A phenylalanine on the last strand of the target, a universal stress protein from Rhodovibrio, lies at the center of this binding site, with a helix on one side and an open strand edge on the other. The binder is a 69-residue miniprotein. All structures and binding outcomes here are predictions from a modelled interface, and none has been measured.

Target sequence: MFDKILVPIDTAHESSYKKALPLAAEEARHHGASLTVMTVIPDVEPVRADRIEPEDEQKRLDAILRDYGPTDMQVETVIERGDSVHKTIRAKAEQLGCDLIVMNSHHPELKDYVLGSNASQVVHHAKCSVFVVR

Starting design: VSEEEIEEAKRILRKYAEEHGVEASEEEIESLAIGLAGFRRFAREHGYIITDLRLEDGKLVAEIYERRR

Predicted starting complex, target first:
Amino acid sequence: MFDKILVPIDTAHESSYKKALPLAAEEARHHGASLTVMTVIPDVEPVRADRIEPEDEQKRLDAILRDYGPTDMQVETVIERGDSVHKTIRAKAEQLGCDLIVMNSHHPELKDYVLGSNASQVVHHAKCSVFVVR
Amino acid sequence: VSEEEIEEAKRILRKYAEEHGVEASEEEIESLAIGLAGFRRFAREHGYIITDLRLEDGKLVAEIYERRR
Repeated sequence: MFDKILVPIDTAHESSYKKALPLAAEEARHHGASLTVMTVIPDVEPVRADRIEPEDEQKRLDAILRDYGPTDMQVETVIERGDSVHKTIRAKAEQLGCDLIVMNSHHPELKDYVLGSNASQVVHHAKCSVFVVR
Repeated sequence: VSEEEIEEAKRILRKYAEEHGVEASEEEIESLAIGLAGFRRFAREHGYIITDLRLEDGKLVAEIYERRR
């Protein structure tokens, strides 16, 4: 029985949440679990023109939840700044005591298997169950 | 998910554990089977293929892939 479900998403890529959010909502519904959606924003130099601010990311996240999130349960959100997406995801799951991660393994390219994707790294290092959607 | 789907998921998990020499209590199997049953139903309803299933240290890793047309 899963009690705490974490859904890491990339707000810039619909494929990262299009399937993962509905799946996680169904699992949360089946288990009566809490659902937390998280995104990781890059920890980059403040002067970069493409720097993402948490306030803007929260607006994107709210819009995504409005369109793809469940409406029959409360969904928590987390925005975390980090320079390693998979390590940030793992650390947050551990901090929150999550027992399931539901995530997408989409890669804009066809493959990045030489080093592995964030999903591959999460699967390899996570201390909890992981459901992967491609 | 139906009770039938949960029992099928339990059979899958028990078979996996036996084939790979994985230790899993009945409580762990029952808990994980509910999640796996939901995952399998989601895949079926959307025409997805389950491409990976592993059980390790009481953890379930499952993966689905969208069937292309």

The central phenylalanine is the target's Phe131. The binder's second strand pairs with the target's backbone from Ser129 to Arg134, while its second helix lies against the target helix bearing Leu23, Glu27 and His31. Each round makes substitutions in the binder and is compared with the baseline, the best design up to that point.

## Round 1: L55I

Leu55, in the binder's first strand, has no persistent contact with the target. Its replacement by isoleucine is disfavored by the calculation, and no reliable bound arrangement emerges. The contacts do not explain this, although branching nearer the backbone might disturb the binder's own packing.

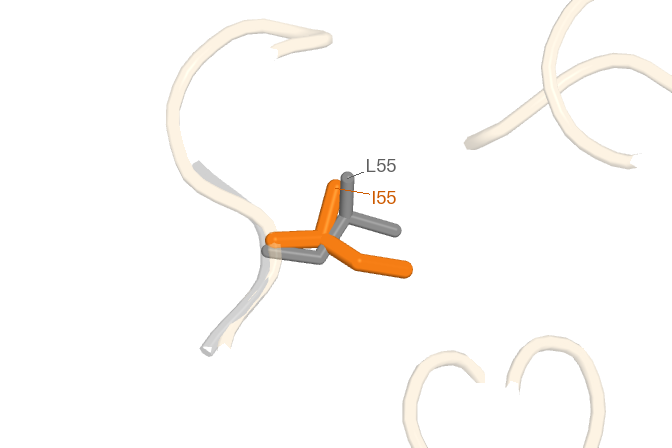
L55I is shown with the old side chain in gray and the new in orange; target residues, blue in the close-ups, are too distant to appear here. Only one of the repeated predictions is pictured each time, with dashes for its possible hydrogen bonds; only those that persist from model to model count as bonds in the text.

## Round 2: S31R/F42Q

In the binder's second helix, Ser31 hydrogen-bonds to the backbone of the target's Met1, and Phe42 rests on the target's Pro22 and Leu23. The variant scores level with the baseline and is not kept. Arg31 retains the backbone-to-backbone bond, while Gln42 hydrogen-bonds to the target's Glu27 and Leu23 backbone. These polar gains may offset packing lost elsewhere along the helix.

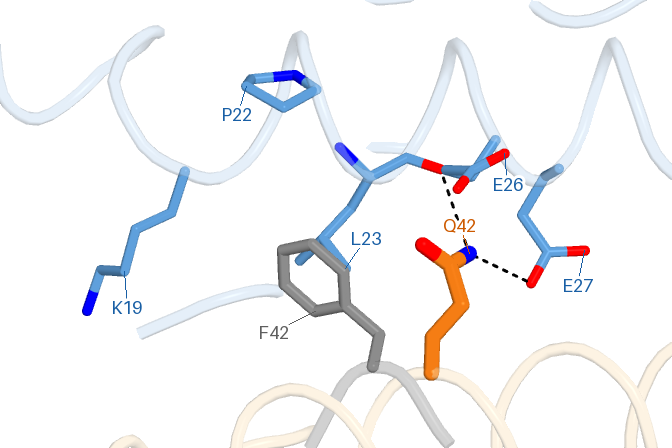
F42Q is shown with the target's Pro22, Leu23, Glu26 and Glu27.

## Round 3: Y48M

Tyr48, in the binder's first strand, lies against the target's Lys19. Methionine here is predicted to be tolerated, without displacing the baseline. It keeps that contact and reaches the target's Val133, while the binder's Glu66 loses its packing with Lys19. A flexible nonpolar chain apparently serves as well as a ring.

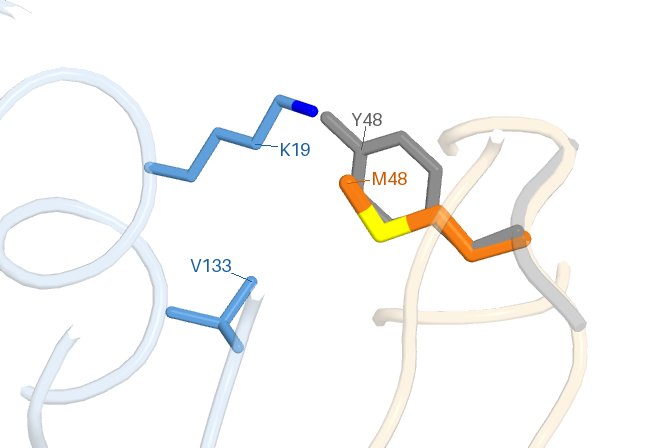
Y48M is shown with the target's Lys19 and Val133.

## Round 4: K59E/V61M

Both positions lie in the binder's pairing strand. Lys59 hydrogen-bonds to the backbone of the target's Ala126 and touches Lys127 and Cys128, while Val61 meets the target's Val123. The pair is predicted to be severely damaging, and the model cannot place the binder with confidence. Glutamate cannot donate a hydrogen bond to a backbone carbonyl as lysine can, and methionine may crowd Val123; either could be responsible.

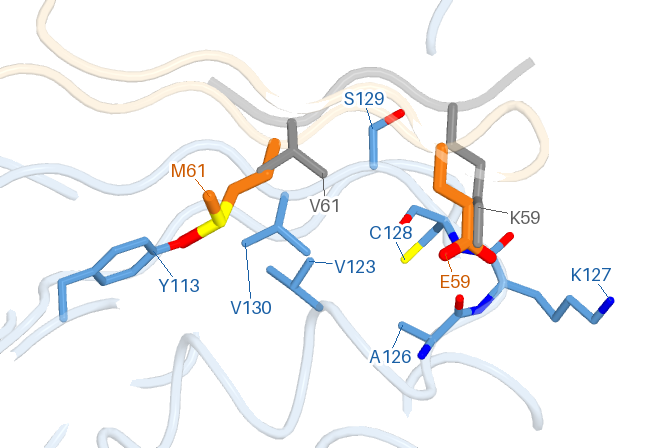
K59E/V61M is shown with the target's Val123, Ala126, Lys127 and Cys128.

## Round 5: L60F/E63Q

The binder's Leu60 bonds through its backbone to the target's Ser129 and Val130 and sits against Phe131. Its Glu63 touches the target's Val132 and forms a salt bridge with Arg134. The variant scores far below the baseline, with no dependable pose. A ring may fit poorly beside Phe131, and glutamine removes a charge, but this round cannot separate the two effects.

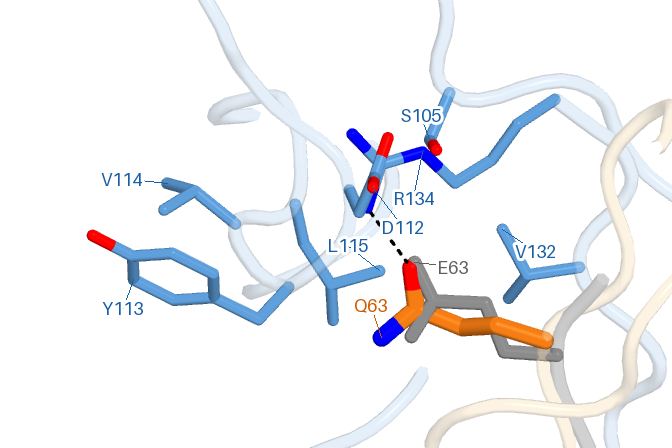
E63Q is shown with nearby target residues, including Val132 and Arg134.

## Round 6: L36I/K59F

Leu36, in the binder's second helix, only grazes the target's Phe131, while Lys59 engages the target loop from Ala126 to Cys128. The calculation strongly disfavors the pair and finds no convincing complex. Phenylalanine cannot supply the lysine's hydrogen bond, though isoleucine could also unsettle the helix.

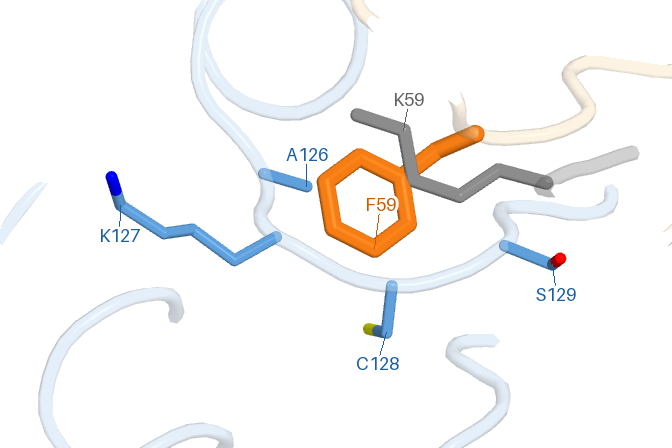
K59F is shown with the target's Ala126, Lys127, Cys128 and Ser129.

## Round 7: Y65E

Tyr65, near the end of the binder's pairing strand, lies against the target's Arg134. With glutamate in its place, the modelled interaction gets stronger, and Y65E enters the baseline. Glu65 touches the same arginine. No new salt bridge appears in this model, but a negative charge beside a positive one plausibly accounts for the gain.

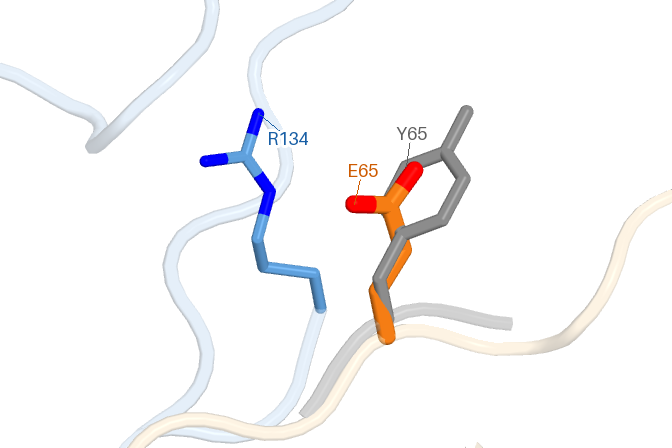
Y65E is shown with the target's Arg134.

## Round 8: I34L/G38V

These positions are a turn apart on the binder's second helix. Ile34 touches the target's His31, and Gly38 makes only marginal contact with the target's Glu27. The variant is a much better predicted binder and becomes the baseline.

Leu34 reaches the target's Met1 and His30 as well as His31, and Val38 settles against Glu26, Glu27 and His30. The backbones of the binder's Val1 and Gly35 also gain hydrogen bonds to His30 and His31, respectively. The pair probably fills empty space, since even these polar target residues offer rings and methylene groups to pack against.

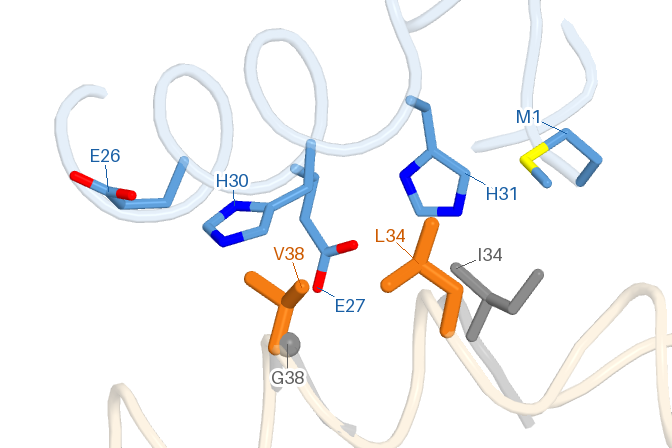
I34L/G38V is shown with the target's Met1, Glu26, Glu27, His30 and His31.

## Round 9: G35T/L60H

The backbone of the binder's Gly35 bonds to the target's His31, and Leu60 adjoins the target's Phe131. Together the substitutions are predicted to be highly damaging, leaving the binder's position uncertain. Threonine adds bulk where the helices approach closely, and histidine again puts a ring at position 60. Crowding at either site is plausible.

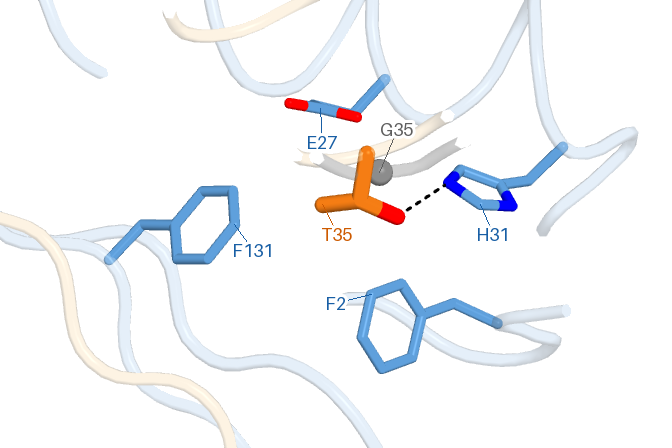
G35T is shown with the target's Phe2, Glu27, His31 and Phe131.

## Round 10: F39L/Y48M/R54A

The binder's Phe39 packs against the target's Leu23 and Phe131, with a backbone bond to Glu27. In the binder's first strand, Tyr48 meets the target's Lys19 and Arg54 brushes Val123. The combination is predicted to be advantageous, and all three substitutions are carried forward.

Leu39 and Met48 preserve those contacts, while Ala54 sits against the target's Ala119, Ser120 and Val123. The binder's Asp52 and Glu56 gain contacts with the same helix. Removing the long arginine may let the strand approach more closely. Y48M was neutral on an earlier baseline, which points toward the other two substitutions without distinguishing them.

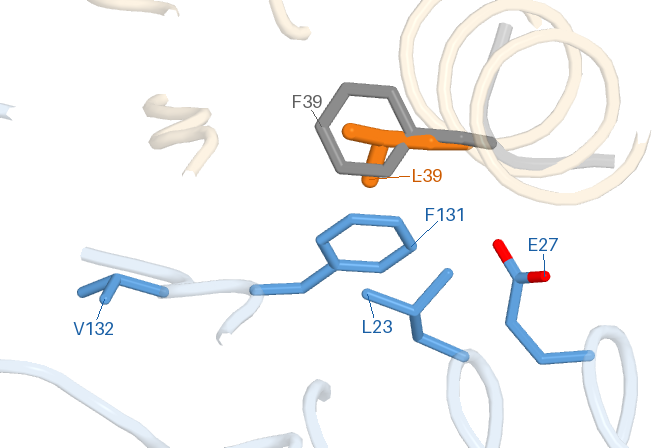
F39L is shown with the target's Leu23, Glu27, Phe131 and Val132.

## Round 11: L55I/I64Y

The binder's Leu55 now lightly touches the target's Val123. Its Ile64 pairs with the backbone of the target's Val132 and Arg134 and packs against Val133. The modelled interaction gets weaker. Tyr64 keeps the pairing and extends to the target's Leu23 and Phe131, but Ile55 has no lasting contact, and the binder's first strand loses contacts with Ala119 and Ser120. Because L55I was disfavored alone, the tyrosine need not be the cause.

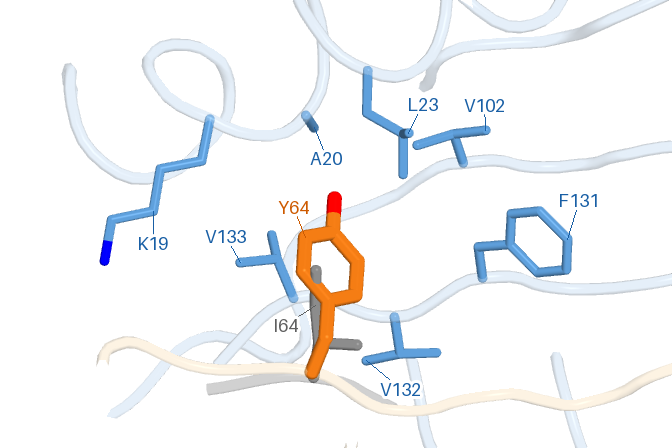
I64Y is shown with nearby target residues, including Leu23, Phe131, Val132 and Val133.

## Round 12: K59I/I64L/E65W

In this baseline, the binder's Lys59 bonds to the backbone of the target's Val123 and Ala126, Ile64 packs against Val133, and Glu65 forms a salt bridge with Arg134. The variant is a poorer predicted binder. Ile59 still touches the target's Lys127 and Cys128 but makes no hydrogen bonds, Leu64 loses Val133, and Trp65 meets Arg134 without a complementary charge. Each loss could contribute.

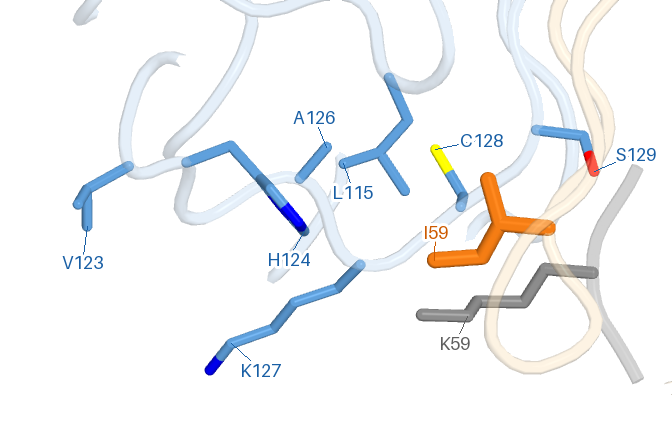
K59I is shown with nearby target residues, including Val123, Ala126, Lys127 and Cys128.

## Round 13: L60Q/E63K

The binder's Leu60, beside the target's Phe131, and Glu63, bridged to the target's Arg134, are changed again. The calculation shows no clear preference, so the baseline stands. Gln60 preserves the backbone bonds and the Phe131 contact, while Lys63 touches Val132 but gives up Arg134. That salt bridge seems dispensable here, perhaps because the binder's Glu65 remains. Tolerance of flexible glutamine also suggests that shape, more than polarity, was the difficulty with the rings at position 60.

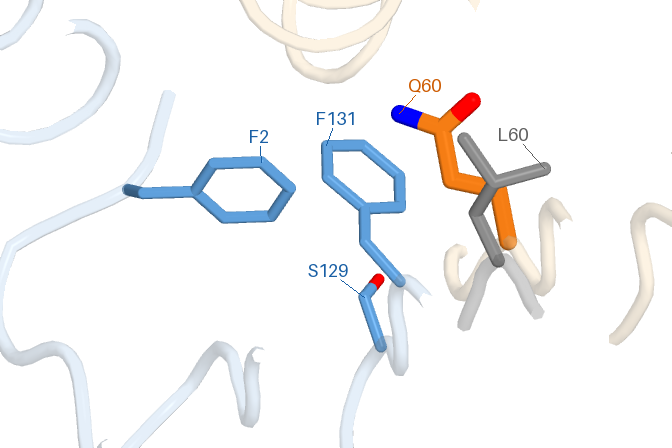
L60Q is shown with the target's Phe2, Ser129 and Phe131.

## Round 14: A54M/E56S

The binder's Ala54 lies against the target's Ala119, Ser120 and Val123, and its Glu56 touches Val123 and hydrogen-bonds to His124. The pair is predicted to be tolerated but is not adopted. Neither new residue holds a contact with the target, and the binder's Asp52 releases Ala119. This patch therefore seems to contribute little, which weakens closer strand packing as an explanation for round 10.

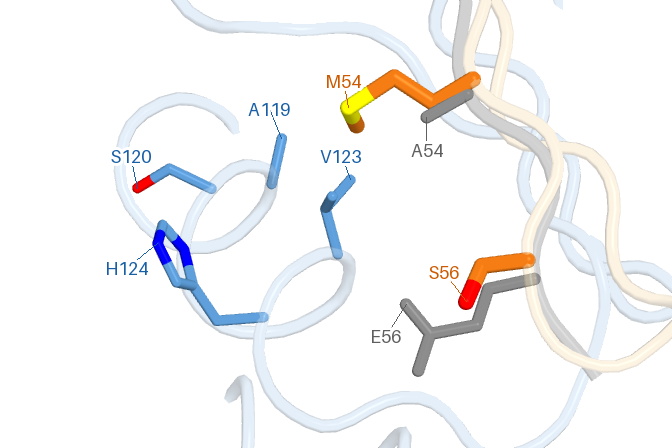
A54M/E56S is shown with the target's Ala119, Ser120, Val123 and His124.

## Round 15: V38A/E65Y/E66I

The binder's Val38 rests on the target's Glu26, Glu27 and His30, while its Glu65 and Glu66 form salt bridges with the target's Arg134 and Lys19, respectively. The variant scores far below the baseline. Ala38 reaches only His30. Tyr65 and Ile66 still touch their partners but lose the bridges, despite a new hydrogen bond from Tyr65 to the target's Tyr113. Reduced packing and lost charge pairing probably combine, consistent with rounds 7 and 8.

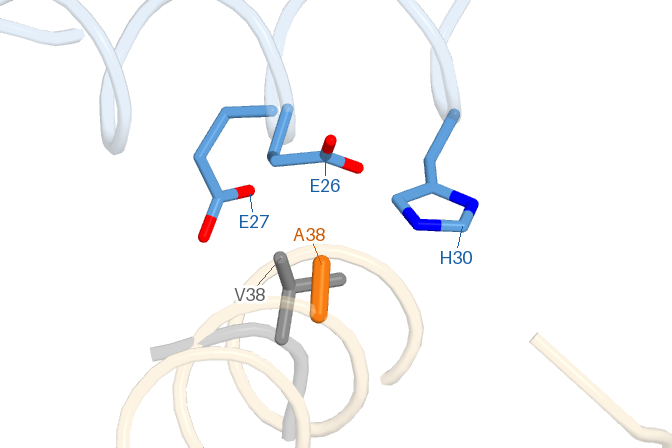
V38A is shown with the target's Glu26, Glu27 and His30.

## Round 16: Y16D

Tyr16, in the binder's first helix, makes glancing contact with the target's Ser120. Aspartate leaves the modelled interaction essentially unchanged and is not retained. Asp16 has no stable target contact, and the binder's Asp52 and Ala54 lose Ala119, again suggesting that this region is peripheral.

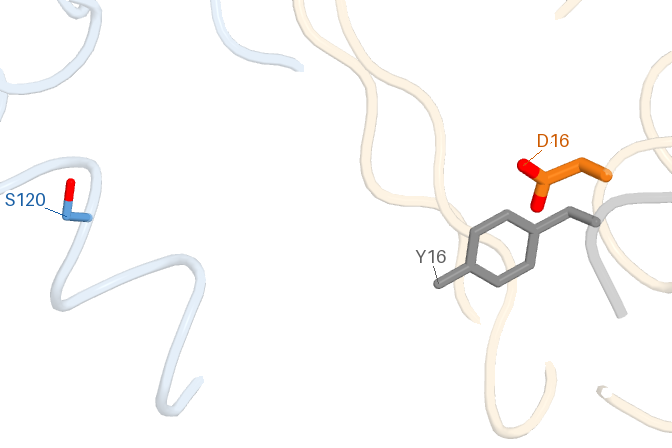
Y16D is shown with the target's Ser120.

## The final design and the target's preferences

The best design is that of round 10, carrying I34L/G38V/F39L/Y48M/R54A/Y65E. It is a far better predicted binder than the starting design, and its interface is modelled with confidence.

Final design: VSEEEIEEAKRILRKYAEEHGVEASEEEIESLALGLAVLRRFAREHGMIITDLALEDGKLVAEIEERRR

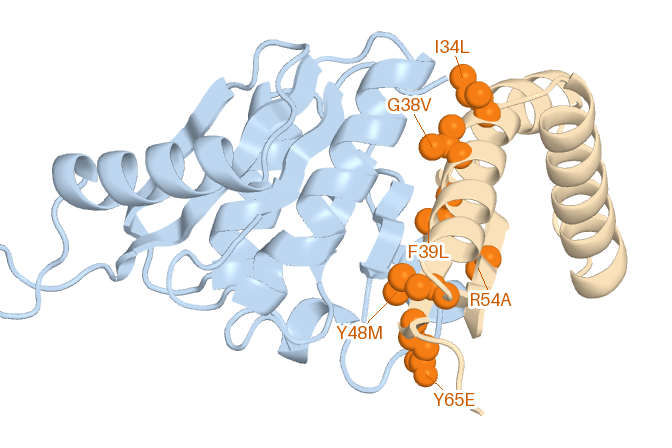
The final complex is shown with the target in pale blue, the binder in pale orange and the side chains that differ from the start as orange spheres.

The predictions favor a binder that pairs its strand, at positions 60, 62 and 64, with the target's Val130 to Arg134, and packs a helix closely alongside. The largest gain comes from leucine at 34 together with valine at 38, covering the target's surface around Glu27, His30 and His31. Leucine or phenylalanine at 39 covers Leu23 and Phe131.

At the ends of the binder's strand, the predictions favor charged side chains. Glutamate at 65, facing the target's Arg134, is the best supported. Glutamate at 66, facing Lys19, and lysine at 59, bonding to the target's backbone, also appear worth keeping, although neither is tested alone. Binder positions 16, 31, 42, 48, 54, 56 and 63 accept changes in at least one setting.

The calculations argue against isoleucine at 55. With less certainty, since these changes come only in combinations, they also argue against rings at 60, added bulk at 35, a smaller side chain at 38 and any of the tested replacements for Lys59.